Designing a minibinder against an ABC transporter from Eubacteriales

The site on this ABC transporter from Eubacteriales posed a problem of mixed chemistry. Its strands and loops placed aromatic and aliphatic side chains among acidic and basic ones, so a binder had to cover greasy surface while accommodating charges and backbone polar groups.

The target sequence, possibly a single domain of the protein, was: MLGKPRFKREDLVTFNFNIEGEIQKIDGVIYIVDAYGTFEQNEEPSYDIEAVYRGEVTLFKHVRESEVSERGM

The starting 77-residue minibinder was: GRVIISEAEIRRLAREVLGDDEEKVVRAAKENLGHFSPPLIIIPSSDLAFLSPEQRRKFRRLAERIAEKYGIKVEIQ

Predicted starting complex, target first:
Amino acid sequence: MLGKPRFKREDLVTFNFNIEGEIQKIDGVIYIVDAYGTFEQNEEPSYDIEAVYRGEVTLFKHVRESEVSERGM
Amino acid sequence: GRVIISEAEIRRLAREVLGDDEEKVVRAAKENLGHFSPPLIIIPSSDLAFLSPEQRRKFRRLAERIAEKYGIKVEIQ
Repeated sequence: MLGKPRFKREDLVTFNFNIEGEIQKIDGVIYIVDAYGTFEQNEEPSYDIEAVYRGEVTLFKHVRESEVSERGM
Repeated sequence: GRVIISEAEIRRLAREVLGDDEEKVVRAAKENLGHFSPPLIIIPSSDLAFLSPEQRRKFRRLAERIAEKYGIKVEIQ
């Protein structure tokens, strides 16, 4: 539901992200909330999520809310 | 830490690298690279679907320039 994001900045989450054609399940922290989605999709909120990936602090851009859950779920 | 790049700076870098500042390319750069926390940014390729193949090539060149200027890495997945 647009305008009512489930998560807020600094929430601990687990999210799915397609890397090299495979869905990876990654633990991270919400960094930016876009309650109205992105230019490419306005169907649901999106999040920029900070996570350690391959030993580096990484910002994963524009993760759809449907791909995010509370950490450990 | 946190970096915010203004639209004006993105347009300046686009003109420097590409010779133009096409609206869709600038928009993609602002949406994906306008606000970040170093050192690595991963952008889902689906967020670039509105760009033509040529515009995606322009976006990649602009992203490389931004990455160089701010000392970060940018990946598109």

All structures and binding effects described here were computed, and however plausible, they remain predictions. Each step altered the template, meaning the best design so far. Every change was made in the binder.

1. E31Q and F50H altered two neighbours of target Phe39. Binder Glu31, in the second helix, hydrogen-bonded to the Phe39 backbone and, through its own backbone, to target Lys61 and His62. Binder Phe50, in a loop, lay against target Phe39 and Glu40. Predicted affinity was essentially unchanged, and the template stayed. Gln31 kept the bond to Phe39, while His50 touched both partners and hydrogen-bonded to Glu40. Similar shapes probably preserved the fit.

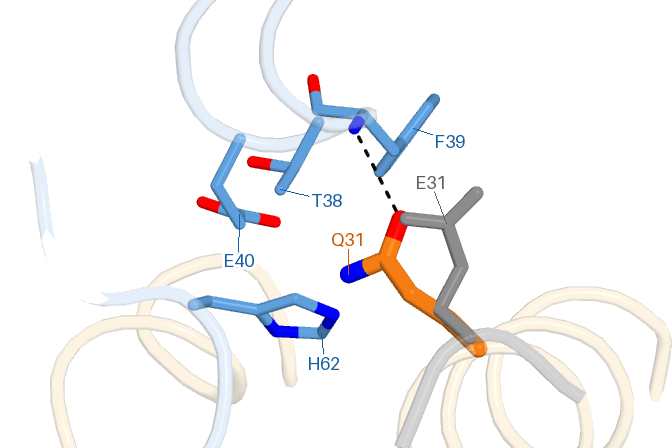
E31Q beside target Thr38, Phe39, Glu40 and His62, with the old side chain gray, the new one orange and target residues blue. Dashes in these pictures mark polar contacts in a single prediction; a bond that most other predictions lack is treated as absent in the text.

2. S46R and Q77T changed a loop and the C-terminus. Binder Ser46 grazed target Glu40, while Gln77 rested on target Ile19 and hydrogen-bonded to the Glu20 backbone. The variant was a poorer predicted binder. It could not be placed reliably on the target, so the cause remained unclear.

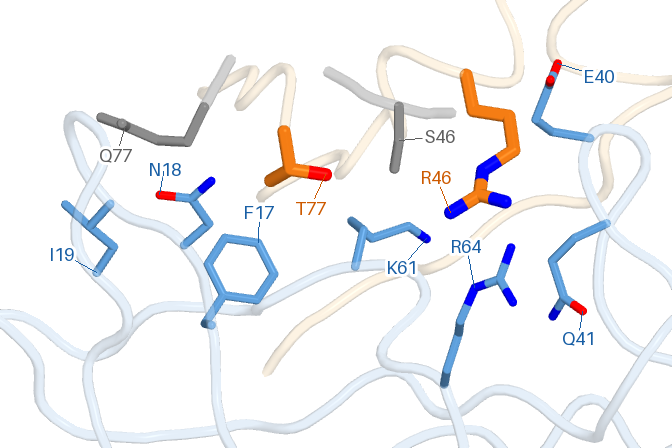
Q77T and S46R, overlaid on the template's pose, near target Phe17, Ile19, Glu40 and Arg64.

3. L40F was paired with D47S. Leu40, in the binder's first strand, touched target Thr58 and paired its backbone with target Leu59; loop residue Asp47 hydrogen-bonded to target His62. The pair was predicted to impair binding, and no dependable complex emerged. A rigid ring may have crowded the paired strands, or serine may have been too short to replace aspartate.

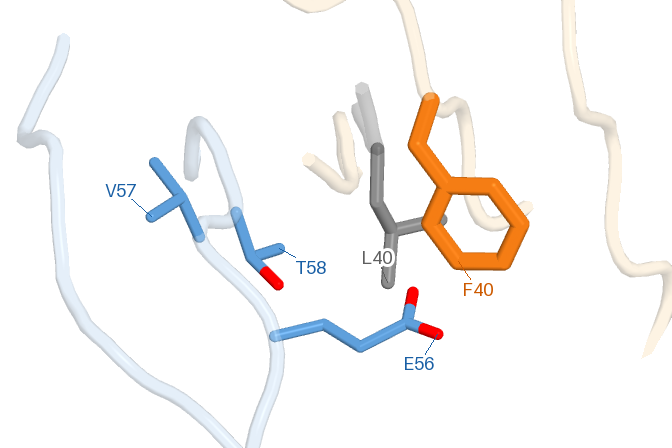
L40F beside target Glu56, Val57 and Thr58.

4. R27W and E75W introduced two tryptophans. Binder Arg27, in the second helix, leaned on target Phe39, and Glu75, in the second strand, brushed target Arg54. Predicted affinity fell, and the binding mode became uncertain. The indole rings may have been too bulky, and Trp75 also removed a negative charge near an arginine.

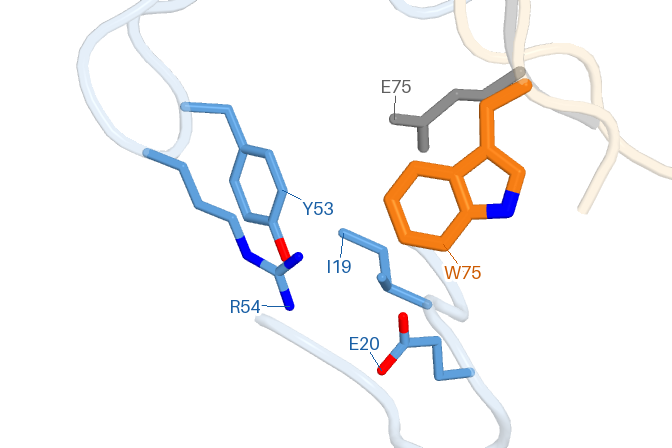
E75W near target Ile19, Glu20, Tyr53 and Arg54.

5. S46N and F50I replaced the binder serine that grazed target Glu40 and the ring that covered target Phe39 and Glu40. The changes were predicted to be tolerated, without displacing the template. Asn46 remained peripheral, and Ile50 touched both target residues, although the backbone hydrogen bond to Glu40 disappeared. An aromatic ring was apparently dispensable in this template.

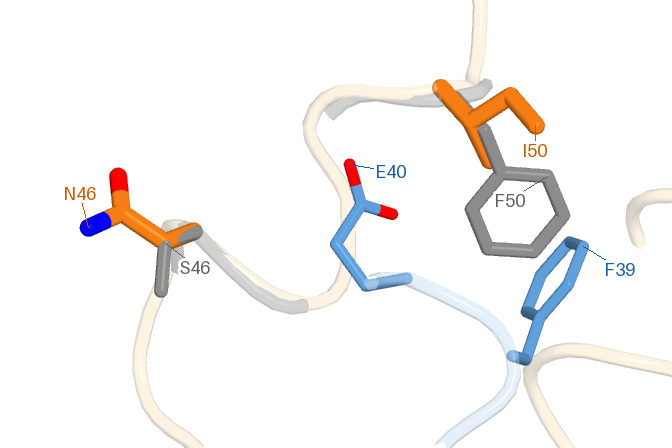
F50I and S46N beside target Phe39 and Glu40.

6. R27Q shortened the binder side chain lying on target Phe39, and I43K replaced a first-strand isoleucine in slight contact with target Phe17 and Lys61. Predicted affinity fell sharply, leaving no trustworthy arrangement of the two chains. Lys43 may have been repelled by Lys61 or poorly accommodated in the binder's fold, but lost contact with Phe39 could also have contributed.

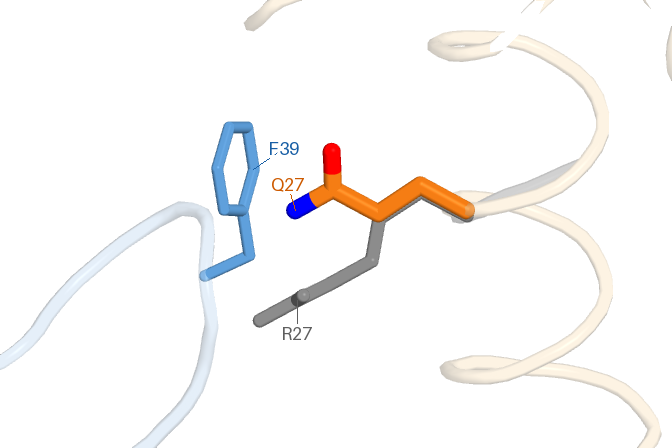
R27Q, overlaid on the template's pose, beside target Phe39.

7. F36L and S37G lay in the loop before the binder's first strand. Phe36 skimmed target Tyr31 and Leu59, while Ser37 touched Tyr31 and hydrogen-bonded to target Glu50. This combination was predicted to be damaging, and its placement was unresolved. Glycine has no hydroxyl to offer Glu50 and may also have loosened the loop, though its effect was not isolated.

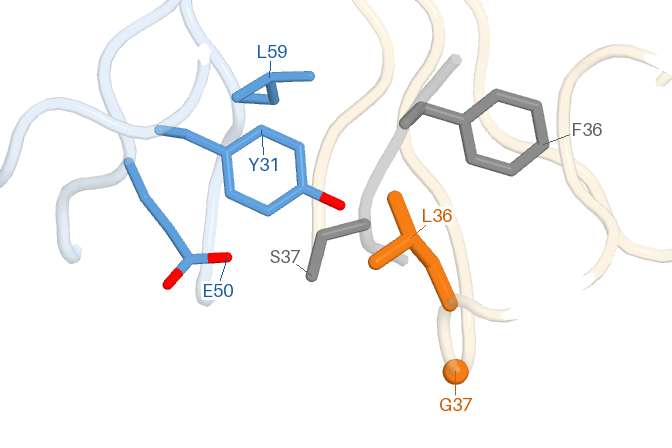
S37G and F36L, overlaid on the template's pose, near target Tyr31, Glu50 and Leu59.

8. L40P and D47S revisited the binder leucine paired with target Leu59 and the aspartate bonded to target His62. The result was a poorer predicted binder with no reliable orientation. Proline lacks an amide hydrogen and usually disrupts strand pairing. However, D47S was shared with step 3 and could have explained both losses.

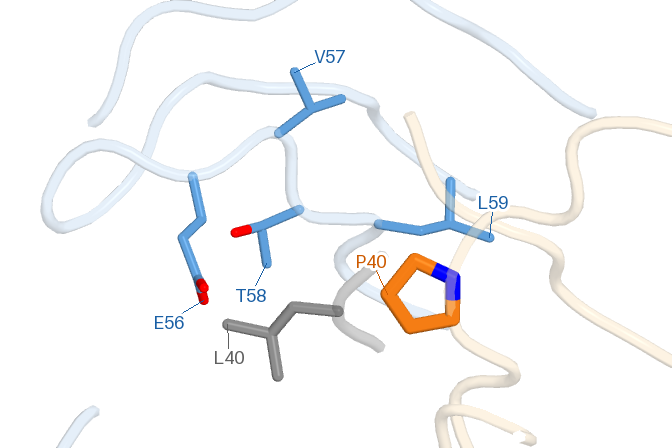
L40P, overlaid on the template's pose, beside target Glu56, Val57, Thr58 and Leu59.

9. I41S accompanied S46N. Ile41, in the binder's first strand, lay against target Lys61, and Ser46 only just reached target Glu40. Predicted affinity held about level, so the template was retained. Ser41 grazed target Leu59, Asn46 grazed Glu40 and target Arg64, and binder Ser37 gained contact with Leu59. Position 41 seemed not to require a large hydrophobic group.

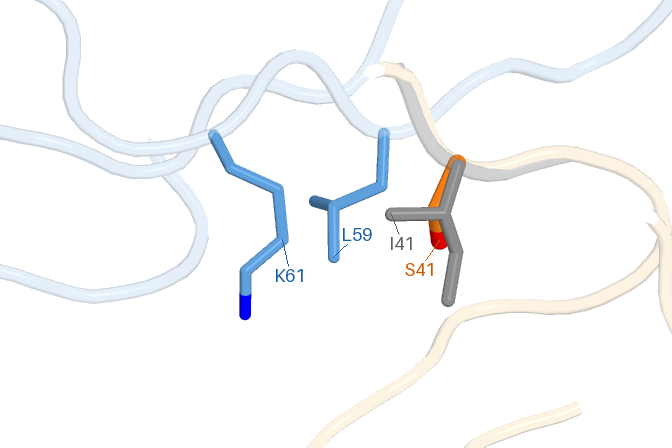
I41S beside target Leu59 and Lys61.

10. I41Y enlarged the binder residue against target Lys61, while K73M neutralized a second-strand lysine that formed a salt bridge with target Glu56. Together they were predicted to impair binding, and the docking was uncertain. Methionine resembles lysine in length but cannot form the ion pair, and tyrosine may have been too large for its place.

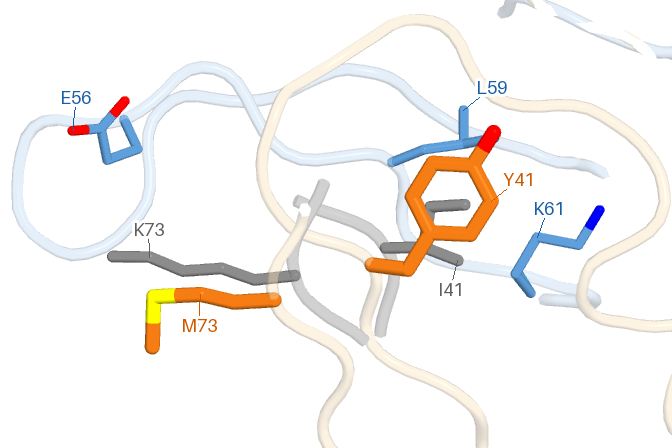
I41Y and K73M near target Glu56, Leu59 and Lys61.

11. I43L and E75Q were conservative changes in the two binder strands. Ile43 lightly touched target Phe17 and Lys61, and Glu75 lightly touched target Arg54. Predicted affinity fell, and no credible complex was obtained. Such faint contacts did not explain the loss, although beta-branched isoleucine suits strands better than leucine does.

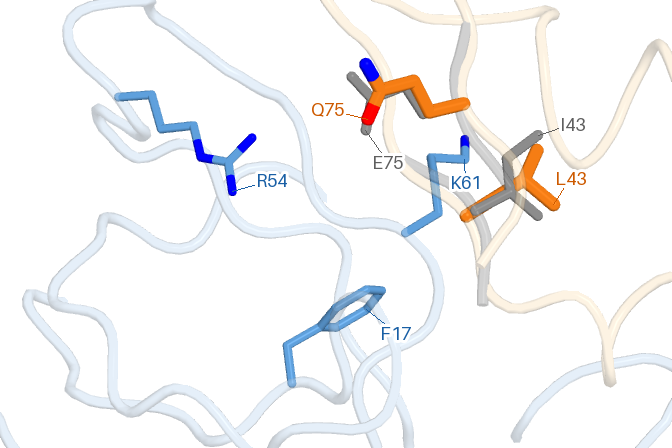
I43L and E75Q near target Phe17, Arg54 and Lys61.

12. S46N was combined with Q77D, replacing the binder serine near target Glu40 and the glutamine that met target Ile19 and the Glu20 backbone. The variant was a much poorer predicted binder and could not be positioned with confidence. Since S46N had been tolerated in steps 5 and 9, Asp77 was the likelier cause. Its side chain cannot ordinarily donate a hydrogen bond and would add negative charge near Glu20.

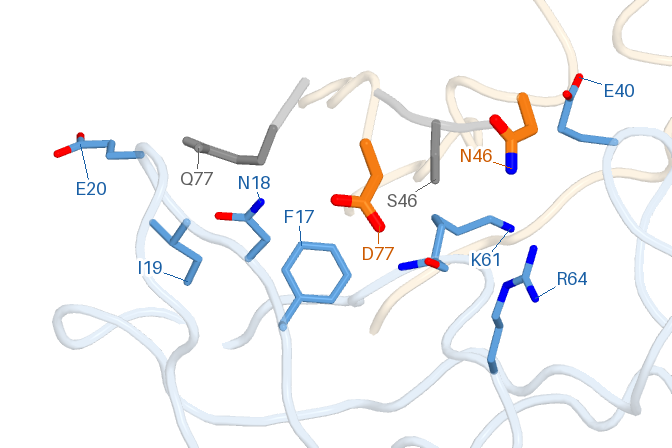
Q77D and S46N, overlaid on the template's pose, near target Ile19, Glu20, Glu40 and Arg64.

13. K24P altered a residue of the binder's second helix with no persistent target contact, and K73R exchanged the lysine paired with target Glu56. Predicted affinity rose greatly, and this design became the template. Arg73 kept the salt bridge despite approaching target Arg54, and Pro24 made no lasting contact. Binder Ile41 gained contact with target Leu59, while Phe50 lost its packing against Glu40. The guanidinium group may have engaged Glu56 better, or proline may have stiffened the binder; the two effects were not separated.

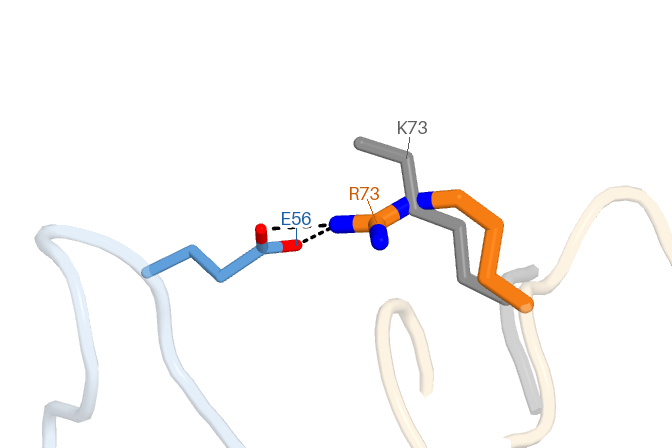
K73R beside target Glu56.

14. A49P and F50M changed adjacent binder loop residues. Both hydrogen-bonded through their backbones to target Glu40, and Phe50 also covered target Phe39. The pair was predicted to be severely damaging, with no well-defined complex. Because position 50 had accepted histidine and isoleucine in the earlier template, suspicion fell on proline, which restricts the backbone and cannot donate a hydrogen bond.

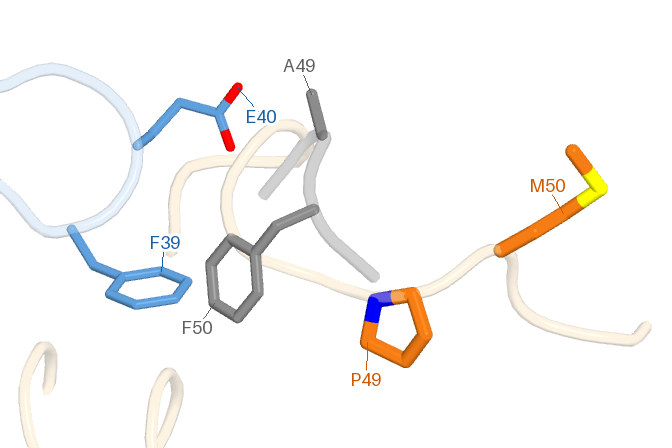
F50M and A49P, overlaid on the template's pose, beside target Phe39 and Glu40.

15. S46R and Q77T were applied to the newer template, in which binder Ser46 still grazed target Glu40 and Gln77 met target Ile19 and Glu20. As in step 2, predicted affinity fell. Arg46 formed a salt bridge with target Glu67 and bonded to the His62 backbone, but pressed against target Arg64. Thr77 touched target Phe17 and bonded to the Asn18 and Glu20 backbones. Repulsion from Arg64, and loss of the backbone bond from binder Phe50 to Glu40, may have outweighed these additions.

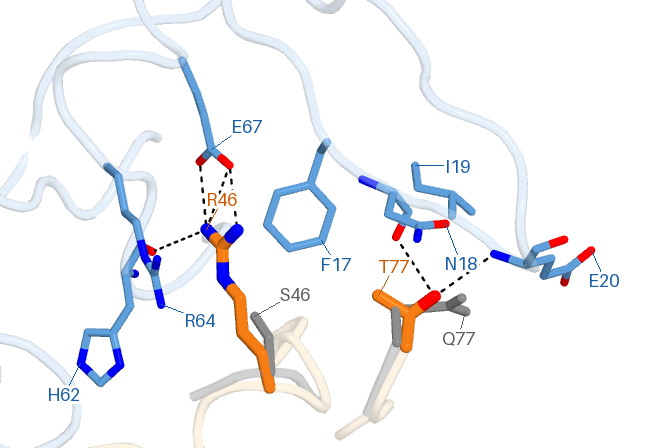
Q77T and S46R among target Phe17, Asn18, Glu20, His62, Arg64 and Glu67.

16. H35D and I41V shortened two binder side chains. His35, in a loop, rested on target Ile32 and made a backbone hydrogen bond to target Lys61; Ile41 touched target Leu59 and Lys61. The pair was predicted to improve binding greatly and was carried into the template. Asp35 kept the backbone bond and Val41 the Lys61 contact, but the Ile32 and Leu59 contacts disappeared, as did the close approach of binder Arg73 to target Arg54. These contacts did not clearly explain the gain. Negative charge near Lys61, or easier seating of the strand, may have helped.

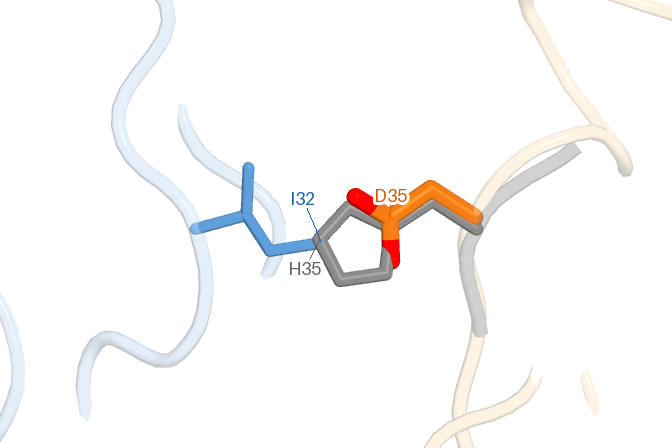
H35D beside target Ile32.

17. D47H and R73L each removed a binder charge. Asp47 now hydrogen-bonded to target Thr38 and touched His62, while Arg73 paired with target Glu56. Predicted affinity dropped steeply. His47 kept both contacts and added target Glu40, but Leu73 had no lasting partner. Binder Leu40 also lost contact with Glu56, and Ala49 and Phe50 lost their backbone bonds to Glu40. The missing salt bridge and a loop disturbed by histidine were both plausible causes.

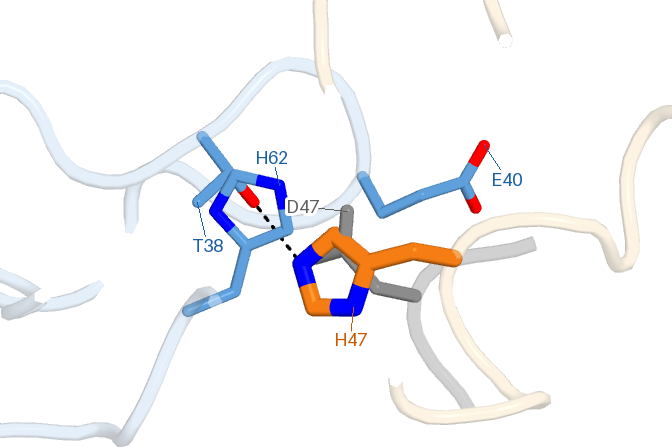
D47H beside target Thr38, Glu40 and His62.

18. E31R was paired with F50L. Binder Glu31 lay against target Thr38 and Phe39, close to the like charge of target Asp34, and Phe50 covered Phe39. These changes were predicted to impair binding severely. Arg31 gained a salt bridge with Asp34 and a bond to the target Gly37 backbone. Leu50, however, left Phe39 and only grazed target Glu40, and both loop backbone bonds to Glu40 vanished. The new ion pair apparently could not compensate, and may itself have shifted the loop.

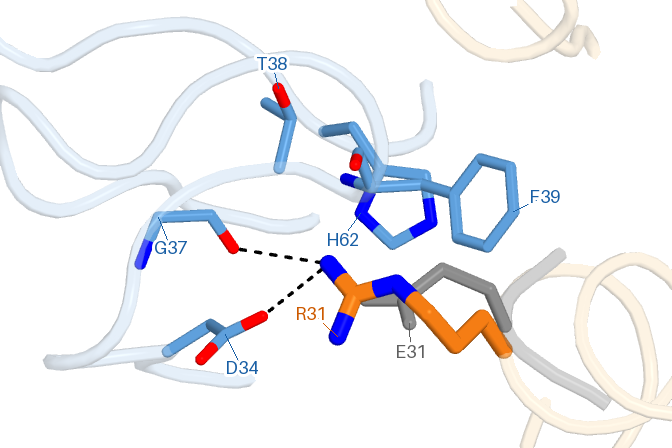
E31R among target Asp34, Gly37, Thr38, Phe39 and His62.

19. V41A trimmed the binder residue against target Lys61, and D47N neutralized the aspartate that met target Thr38 and His62. The outcome was a far poorer predicted binder whose position was uncertain. Serine had been tolerated at position 41 in an earlier template, which pointed tentatively to the lost carboxylate, although alanine might also have weakened the strand.

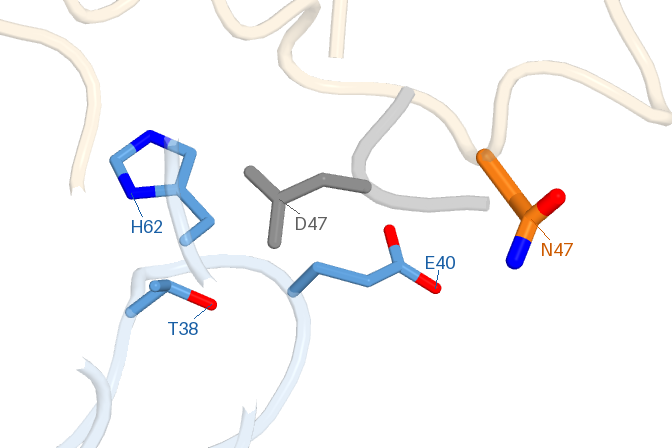
D47N, overlaid on the template's pose, near target Thr38, Glu40 and His62.

The best design came from step 16 and carried K24P, H35D, I41V and K73R. It was a far better predicted binder than the starting design, with a confidently modelled interface.

Its sequence was: GRVIISEAEIRRLAREVLGDDEEPVVRAAKENLGDFSPPLVIIPSSDLAFLSPEQRRKFRRLAERIAEKYGIRVEIQ

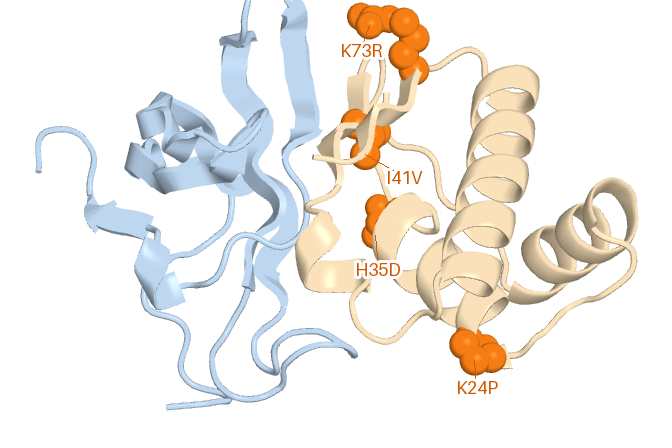
The whole final complex, with the target pale blue, the binder pale orange and the side chains that differ from the start as orange spheres.

The predictions favored a binder built around strand pairing. Binder Leu40 and Ile42 hydrogen-bonded through their backbones to target Leu59 and Lys61, while Ile42 and Pro44 supplied hydrophobic cover for target Phe17, and Ile42 for Phe60. Between the paired residues, a compact side chain such as valine suited position 41.

Around this core, the predictions favored a positive residue at binder position 73, opposite target Glu56, and acids at 47, beside target Thr38 and His62, and at 75, opposite target Arg54. Binder Ser37 offered a hydroxyl to target Glu50, and Gln77 a neutral polar group to the Glu20 backbone. Binder Arg27, Glu31 and Phe50 surrounded target Phe39, and the backbone at 49 and 50 held target Glu40. Pro24 and Asp35 were worth retaining, though each arrived with a second change.

The predictions disfavored variants with proline at binder position 40 or 49, bulky aromatics at 27, 40, 41 or 75, arginine at 31 or 46, aspartate at 77, replacement of Ile43, or loss of charge at 47 or 73. Because all changes came in pairs, these preferences were inferences, and added salt bridges did not improve predicted binding when the loop's hold on target Glu40 weakened.